# Designing a minibinder against a MarR-family regulator

The target is a DNA-binding transcriptional regulator of the MarR family. Its site is mostly helical, mixing positively charged side chains with nonpolar and small polar ones.

Target sequence: MTETPTTGTNAGDLLRLEHQVCFALHNATRAFGALYRDALKDLGLTYPQYLAMLALWEHDELSVKRLGELLRLDSGTLSPLLKRLETAGLVIRERSPLDERSVLISTTAAGAALREQATRVPAEVAARTGFDLDEMRQLRGLLARLTDRLDTANGAGAAQEC

Starting binder, 92 residues: SLEEELEELEELFEEAAENIDEDFEEDYDELYDEYPGLFIQIELVFDIIEDYKPGSLKSLVEFLKEDMDEEEIIEYLKRMKRIVRKIIRRNR

Backbone model:
């Protein structure tokens, strides 16, 4: 199966399961989930916790709102994540002295120290996929563009206008 | 009400924590198939089940109130309830 589907060439090709991008993404997500559960085991992190820690290691301190934006997570998913990380001693939640309605998240000393152990995870994951750096960059770029376009389409058609 | 949803969910999590075994990869696969957009919430549900203690969900709800209004919390608990019920049925 070396052919890539093309829109509008053959209606039958558009409906073949192997040509469905959404199904491919579903399968890849499941496979990444299994891979990350294994790769993160020694760090004591679940995959969602790892994503949150990545953002905090990059930005040092973030409001809960900004962290949700970066991770594309709603409050219902993000707040339980942060509770788990706080209980594990990896993050601190504090009300902002500048805006009492804003909650700030930063790492503890233990959470900051975990970053060094985590540096092996991207390399381990890359090795197990077999993709080189350029392939991963191209894939990530395509997925980011796809996500942005779908978020726009869903917002314009589904959730717009209260 | 929030109190009703919390009580029902506590009972479900206690049942799940008593009955889930370490071999739950099949549960992940089935849940991912049924709820393809919720894989992160599914991971969180299993994380909570693995170290569940009485009172954990009450503590979680109090924490959520800092970021969410009551209606958002109720909707969140209802989603968790659907996921946990699926896990329980599979492990009976």
């Amino acid at each position: 199966m070396t052919e890539t589907p093309t829109t509008g060439t053959n209606a039958g090709d558009l409906l073949r399961l192997e040509h469905q991008v959404c199904f491919a993404l579903h399968n890849a997500t499941r496979a990444f989930g299994a891979l990350y559960r294994d790769a993160l085991k020694d760090l004591g992190l679940t995959y969602p916790q790892y994503l949150a820690m990545l953002a905090l290691w990059e930005h040092d301190e973030l409001s809960v709102k900004r962290l949700g934006e970066l991770l594309r997570l709603d409050s219902g998913t993000l707040s339980p994540l942060l509770k788990r990380l706080e209980t594990a001693g990896l993050v601190i939640r504090e009300r902002s002295p500048l805006d009492e309605r804003s909650v700030l998240i930063s790492t503890t000393a233990a959470g900051a120290a975990l970053r060094e152990q985590a540096t092996r995870v991207p390399a381990e994951v890359a090795a197990r996929t077999g993709f080189d750096l350029d392939e991963m960059r191209q894939l990530r770029g395509l997925l980011a563009r796809l996500t942005d376009r779908l978020d726009t389409a869903n917002g314009a058609g589904a959730a717009q206008e209260c | 009400s929030l109190e009703e949803e919390l009580e029902e969910l506590e009972e479900l999590f206690e049942e799940a924590a008593e009955n889930i075994d370490e071999d739950f990869e099949e549960d992940y696969d089935e849940l991912y198939d049924e709820y393809p957009g919720l894989f992160i919430q599914i991971e969180l549900v299993f994380d909570i089940i693995e170290d569940y203690k009485p009172g954990s969900l009450k503590s979680l709800v109090e924490f959520l109130k800092e970021d969410m209004d009551e209606e958002e919390i109720i909707e969140y608990l209802k989603r968790m309830k659907r996921i946990v019920r699926k896990i329980i049925r599979r492990n009976r």

All structures and changes in binding described here are predicted, not measured. Each design edits the template, the best binder so far.

## 1. Y32W + P36F + F39L

Does binding rise after Y32W + P36F + F39L?

Result: No, predicted binding falls. In the template, binder Tyr32 lies against target Arg30 and hydrogen-bonds to Arg37, Pro36 grazes target His26, and Phe39 meets target Thr29 and Tyr47. The variant cannot be placed reliably, so the cause is unclear. The template stays.

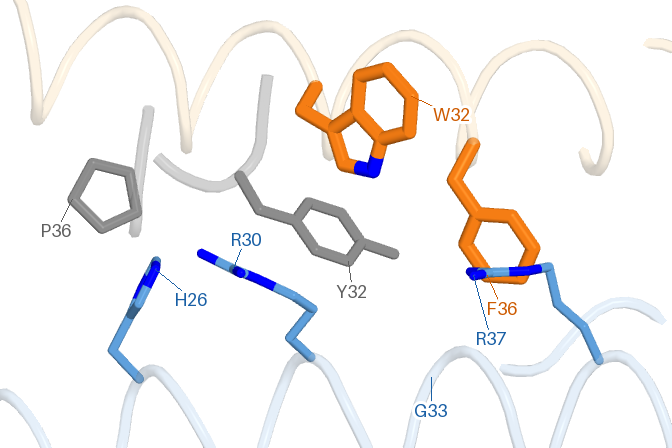
Y32W + P36F overlaid on the template's pose, with old side chains gray, new ones orange, and target His26, Arg30 and Arg37 blue. In every panel, a dashed line is a polar contact in that particular model; the text follows the consensus of the predictions, so the two can differ.

## 2. M68Y

Does M68Y affect how the binder binds the target?

Result: It seems to: modelled binding weakens. Binder Met68, in a loop, rests against target Ser75 and Gly76. A rigid ring may fit there less easily than flexible methionine, though the new pose is uncertain. Met68 is retained.

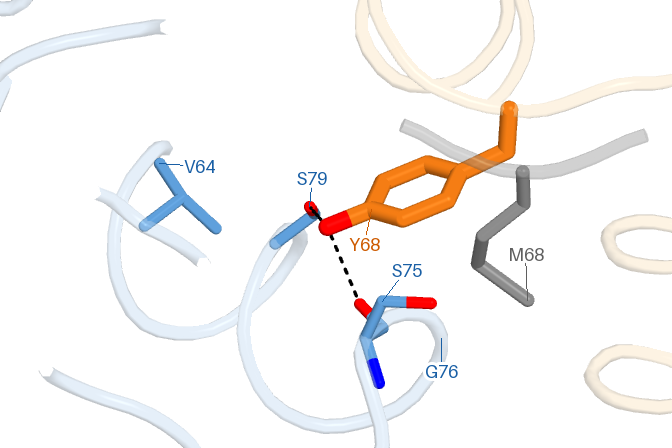
M68Y beside target Ser75, Gly76 and Ser79.

## 3. E25L + F39D

How would you characterise the impact of E25L + F39D on the bound state?

Result: It is predicted to be destabilised. The binder gives up Glu25's salt bridge to target Arg37 and puts a charge where Phe39 meets target Thr29 and Tyr47. Either could hurt, and no dependable pose emerges. Both edits are dropped.

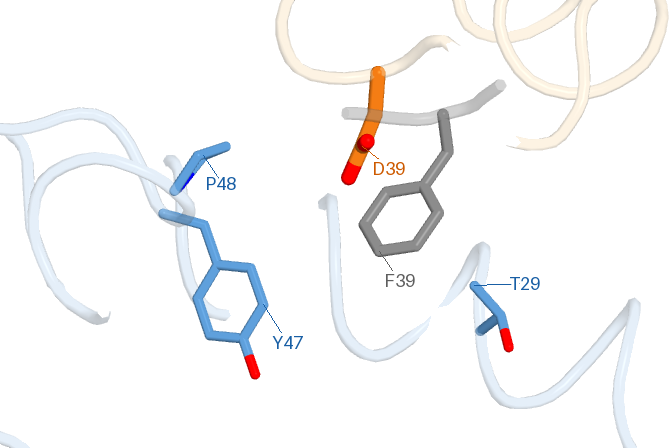
F39D with target Thr29, Tyr47 and Pro48.

## 4. E43Y + L60F

Is this binder improved by E43Y + L60F?

Result: It appears so; predicted binding strengthens. In binder helix 3, Glu43 forms a salt bridge with target Arg37 and touches Pro48. Tyr43 instead hydrogen-bonds to Arg37 and lies against it, Thr46, Tyr47 and Pro48. In helix 4, Phe60 keeps leucine's contact with target Pro80 but loses Lys83.

Nearby, binder Tyr32 trades its hydrogen bond to target Arg37 for contact with His26 and Thr29. Tyr43's broader packing may explain the gain, but neither edit is tested alone. Both enter the template.

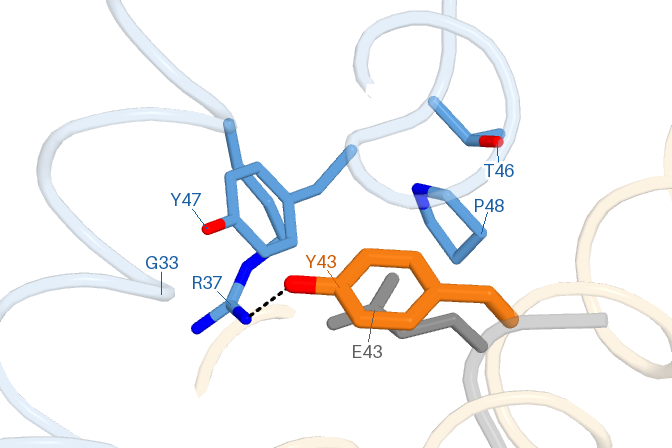
E43Y among target Arg37, Thr46, Tyr47 and Pro48.

## 5. D33F + P36G + F63D

True or false: D33F + P36G + F63D strengthens binding?

Result: False; computed binding gets much weaker. Binder Asp33 hydrogen-bonds to target His26 and pairs with Arg30, which phenylalanine cannot do. Also removed is the Phe63 ring lying against target Ser79, Lys83 and Arg93. Binder Pro36 has no lasting contact, but glycine may loosen its loop. Without a trustworthy pose, the cause stays open, and the template stands.

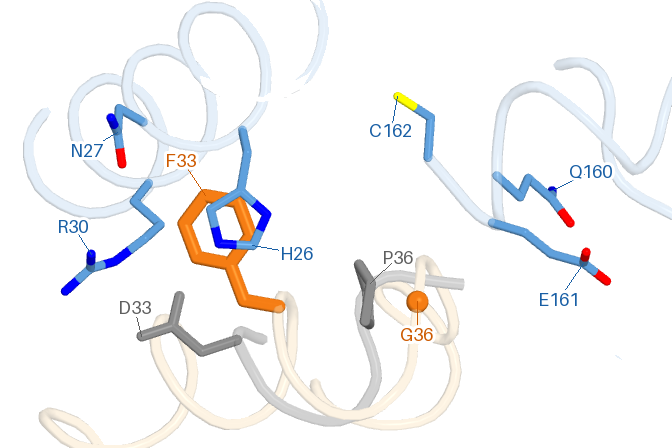
D33F + P36G overlaid on the template's pose near target His26, Asn27 and Arg30.

## 6. Y76F

Is there any binding benefit from Y76F?

Result: Yes, a predicted benefit. In binder helix 5, Tyr76 touches target Gly76 and Pro80, whereas Phe76 touches only Pro80. Binder Glu25 gains packing against target Arg37, and Met68 against target Ser79. Perhaps the hydroxyl sheds water without finding a hydrogen-bond partner, making a plain ring preferable. Phe76 is carried forward.

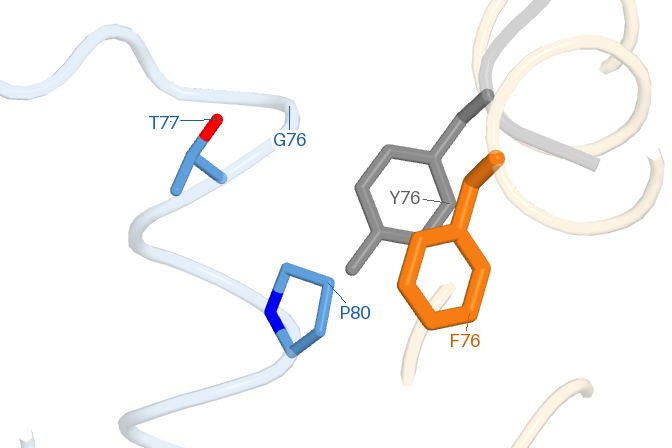
Y76F beside target Gly76, Thr77 and Pro80.

## 7. D33Y

Does binding rise after D33Y?

Result: No, it is predicted to fall. In binder helix 2, Asp33's salt bridge to target Arg30 and hydrogen bond to His26 give way to a glancing contact with His26. This suggests that a compact acid serves better here than a large ring. Asp33 stays.

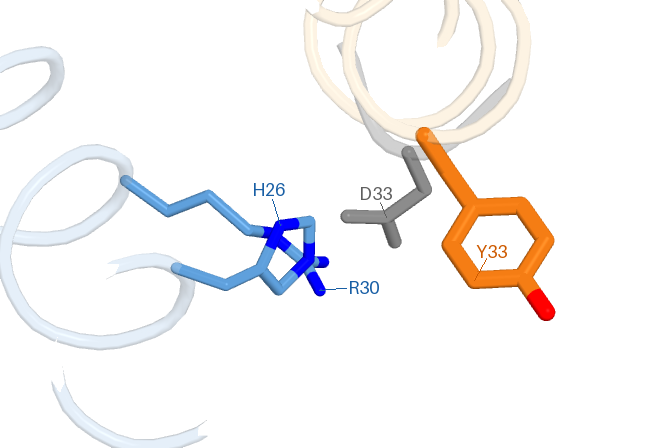
D33Y with target His26 and Arg30.

## 8. I48L

Does I48L affect binding to the target?

Result: It doesn't appear to; predicted binding is about the same. Either side chain on binder helix 3 leans against target Arg84, so these similarly sized hydrocarbons seem interchangeable. The template keeps Ile48.

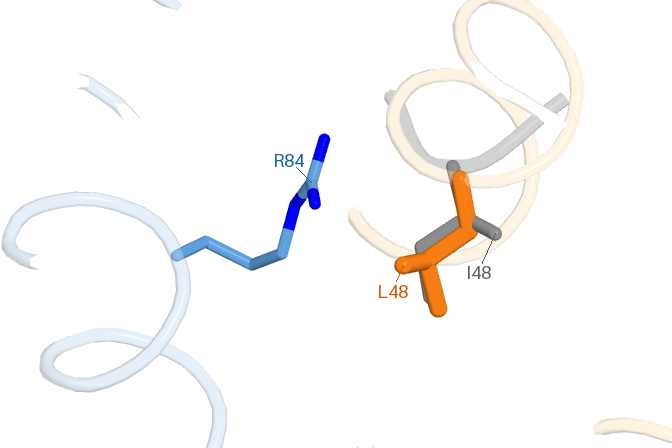
I48L next to target Arg84.

## 9. I40V + E50K

What is the impact of I40V + E50K on the bound state?

Result: The modelled bound state is stabilised. Binder Val40 keeps isoleucine's contacts with target Pro48, Leu73 and Thr77, while position 50 has no persistent target partner before or after. Binder Phe39 shifts from target Tyr47 to Pro48. These contacts do not clearly explain the gain. Both edits join the template.

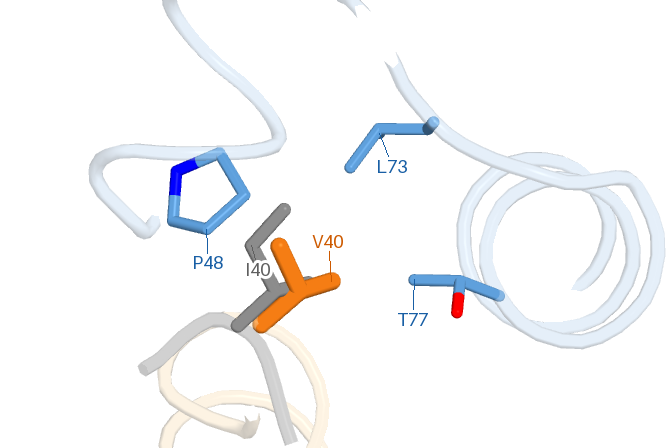
I40V with target Pro48, Leu73 and Thr77.

## 10. F39W

Is this binder improved by F39W?

Result: It appears so, with stronger binding predicted. On binder helix 3, Phe39 reaches only target Pro48, but Trp39 spans Tyr47 as well. Binder Asp29 also gains a salt bridge to target Arg30. The larger ring probably covers this nonpolar patch more fully, and it is kept.

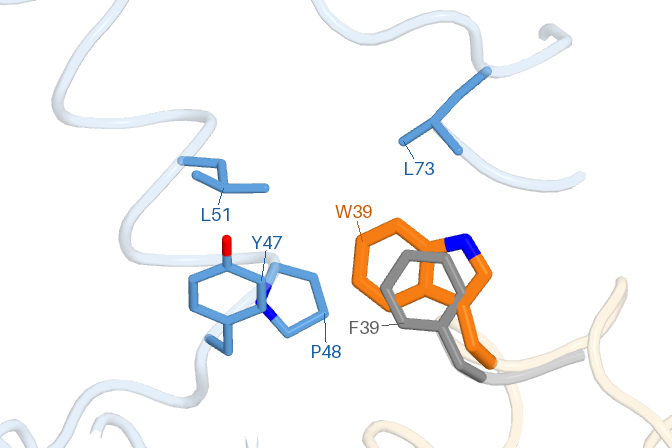
F39W among target Tyr47, Pro48, Leu51 and Leu73.

## 11. L64E

True or false: L64E strengthens binding?

Result: False; predicted binding drops sharply. Leu64, in binder helix 4, sits against target Pro80. Glu64 still touches it and adds a hydrogen bond to Ser79, but binder Phe60 loses target Arg84 and Met68 loses target Pro80. Partly burying a charge likely costs more than the hydrogen bond repays. Leu64 remains.

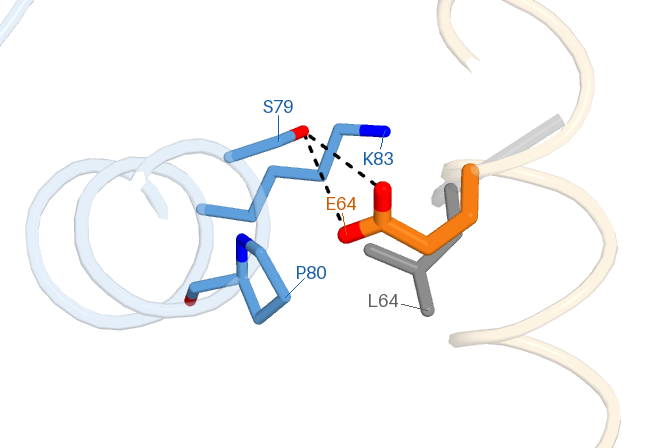
L64E beside target Ser79, Pro80 and Lys83.

## 12. F24Y + Y43D

Any binding benefit from F24Y + Y43D?

Result: None. The pair is a large predicted liability. Binder Asp43 still touches target Thr46 and Pro48, but loses Tyr47 and Arg37, forming no salt bridge despite its charge. Binder Tyr24 also loses phenylalanine's contact with Arg37. Aspartate is plausibly too short to replace the ring, though the edits are not separated. Neither is adopted.

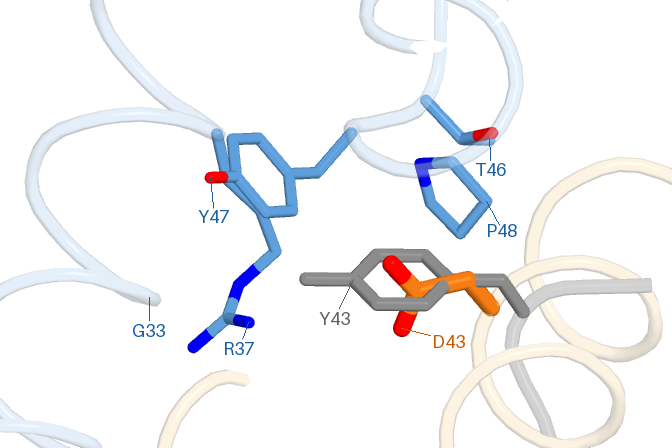
Y43D among target Arg37, Thr46, Tyr47 and Pro48.

## 13. D47S + I48K

Does binding rise after D47S + I48K?

Result: No, computed binding falls steeply. Binder Asp47 touches target Thr46 and holds Arg84 through a salt bridge and a backbone hydrogen bond, while Ile48 rests against that arginine. Removing an acid and adding a base could repel it, but the variant's placement is unreliable. The template is unchanged.

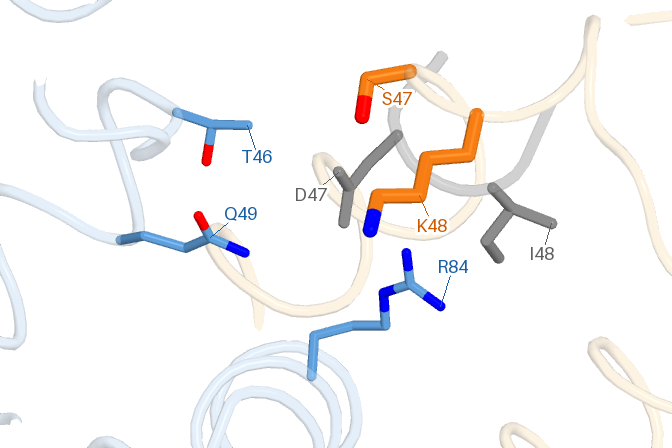
D47S + I48K overlaid on the template's pose near target Thr46, Gln49 and Arg84.

## 14. F24Y + F60D

Does F24Y + F60D affect how the binder binds?

Result: It seems to: predicted binding weakens. Binder Phe60 covers target Pro80 and Arg84, whereas Asp60 only touches Lys83. Binder Met68 loses target Pro80, and position 24 again loses target Arg37. Uncovering the proline is a possible cause, though not an isolated one. Both edits are discarded.

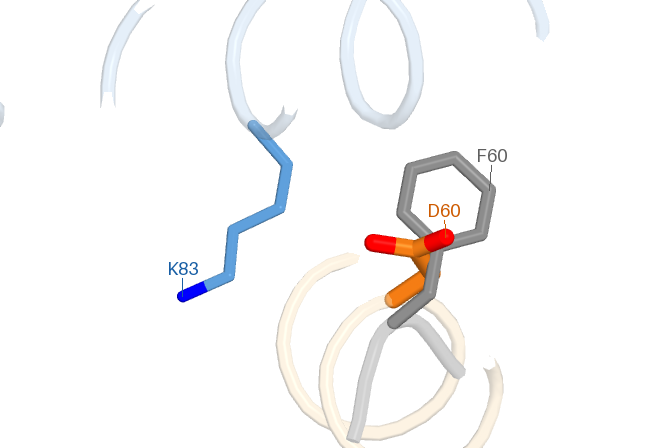
F60D near target Lys83, with the template overlaid on the new pose.

## 15. F24L + Q41D + F63D

How does F24L + Q41D + F63D affect the bound state?

Result: It is predicted to be stabilised. Binder position 24 loses target Arg37, and Asp41 merely brushes target Thr77, to which Gln41 hydrogen-bonds. Binder Asp63 still touches target Lys83, without Phe63's backbone hydrogen bond. Binder Arg79 gains a hydrogen bond to the backbone of target Gly76.

Extra negative charge may suit this basic site, but the contacts explain little. F63D also appears in design 5, a reminder that a group's outcome cannot be assigned to each member. All three edits are kept.

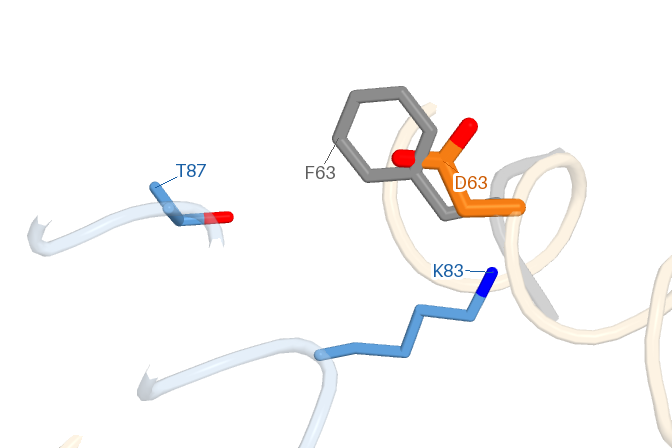
F63D with target Lys83 and Thr87.

## What this target wants

Design 15 is the best overall, with far better predicted binding than the start. It carries F24L + F39W + I40V + Q41D + E43Y + E50K + L60F + F63D + Y76F.

Final sequence: SLEEELEELEELFEEAAENIDEDLEEDYDELYDEYPGLWVDIYLVFDIIKDYKPGSLKSFVEDLKEDMDEEEIIEFLKRMKRIVRKIIRRNR

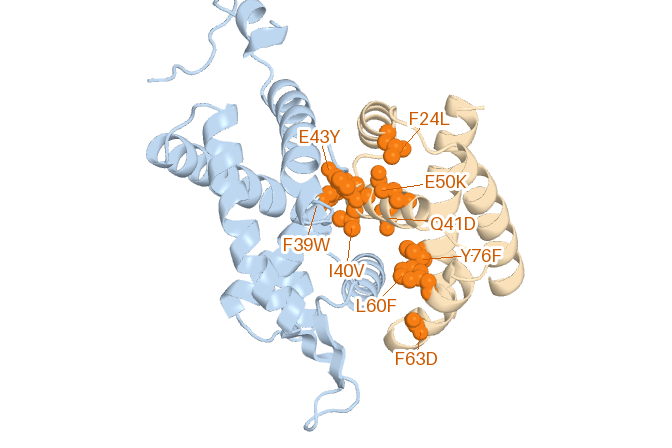
The final complex, with the target pale blue, the binder pale orange and side chains that differ from the start as orange spheres.

The predictions favor covering two nonpolar patches. Around target Tyr47 and Pro48, they favor large aromatics at binder positions 39 and 43, beside a small hydrophobic residue at 40. Around target Pro80, they favor the binder's nonpolar Phe60, Leu64, Met68 and Phe76.

Bordering these patches, the favored design pairs acids with the target's bases: binder Glu25, Asp29 and Asp33 face target Arg30 or Arg37; Asp47 and Asp51 face target Arg84; and Glu66 and Asp67 face target Lys83 and Arg93.

The predictions argue against glutamate at binder position 64, aromatics at 33 and tyrosine at 68. With less certainty, since the edits come in groups, they disfavor aspartate at 39, 43 or 60, and serine at 47 together with lysine at 48. Even on this positively charged site, an acid appears to be a poor substitute for the side chains covering the two prolines.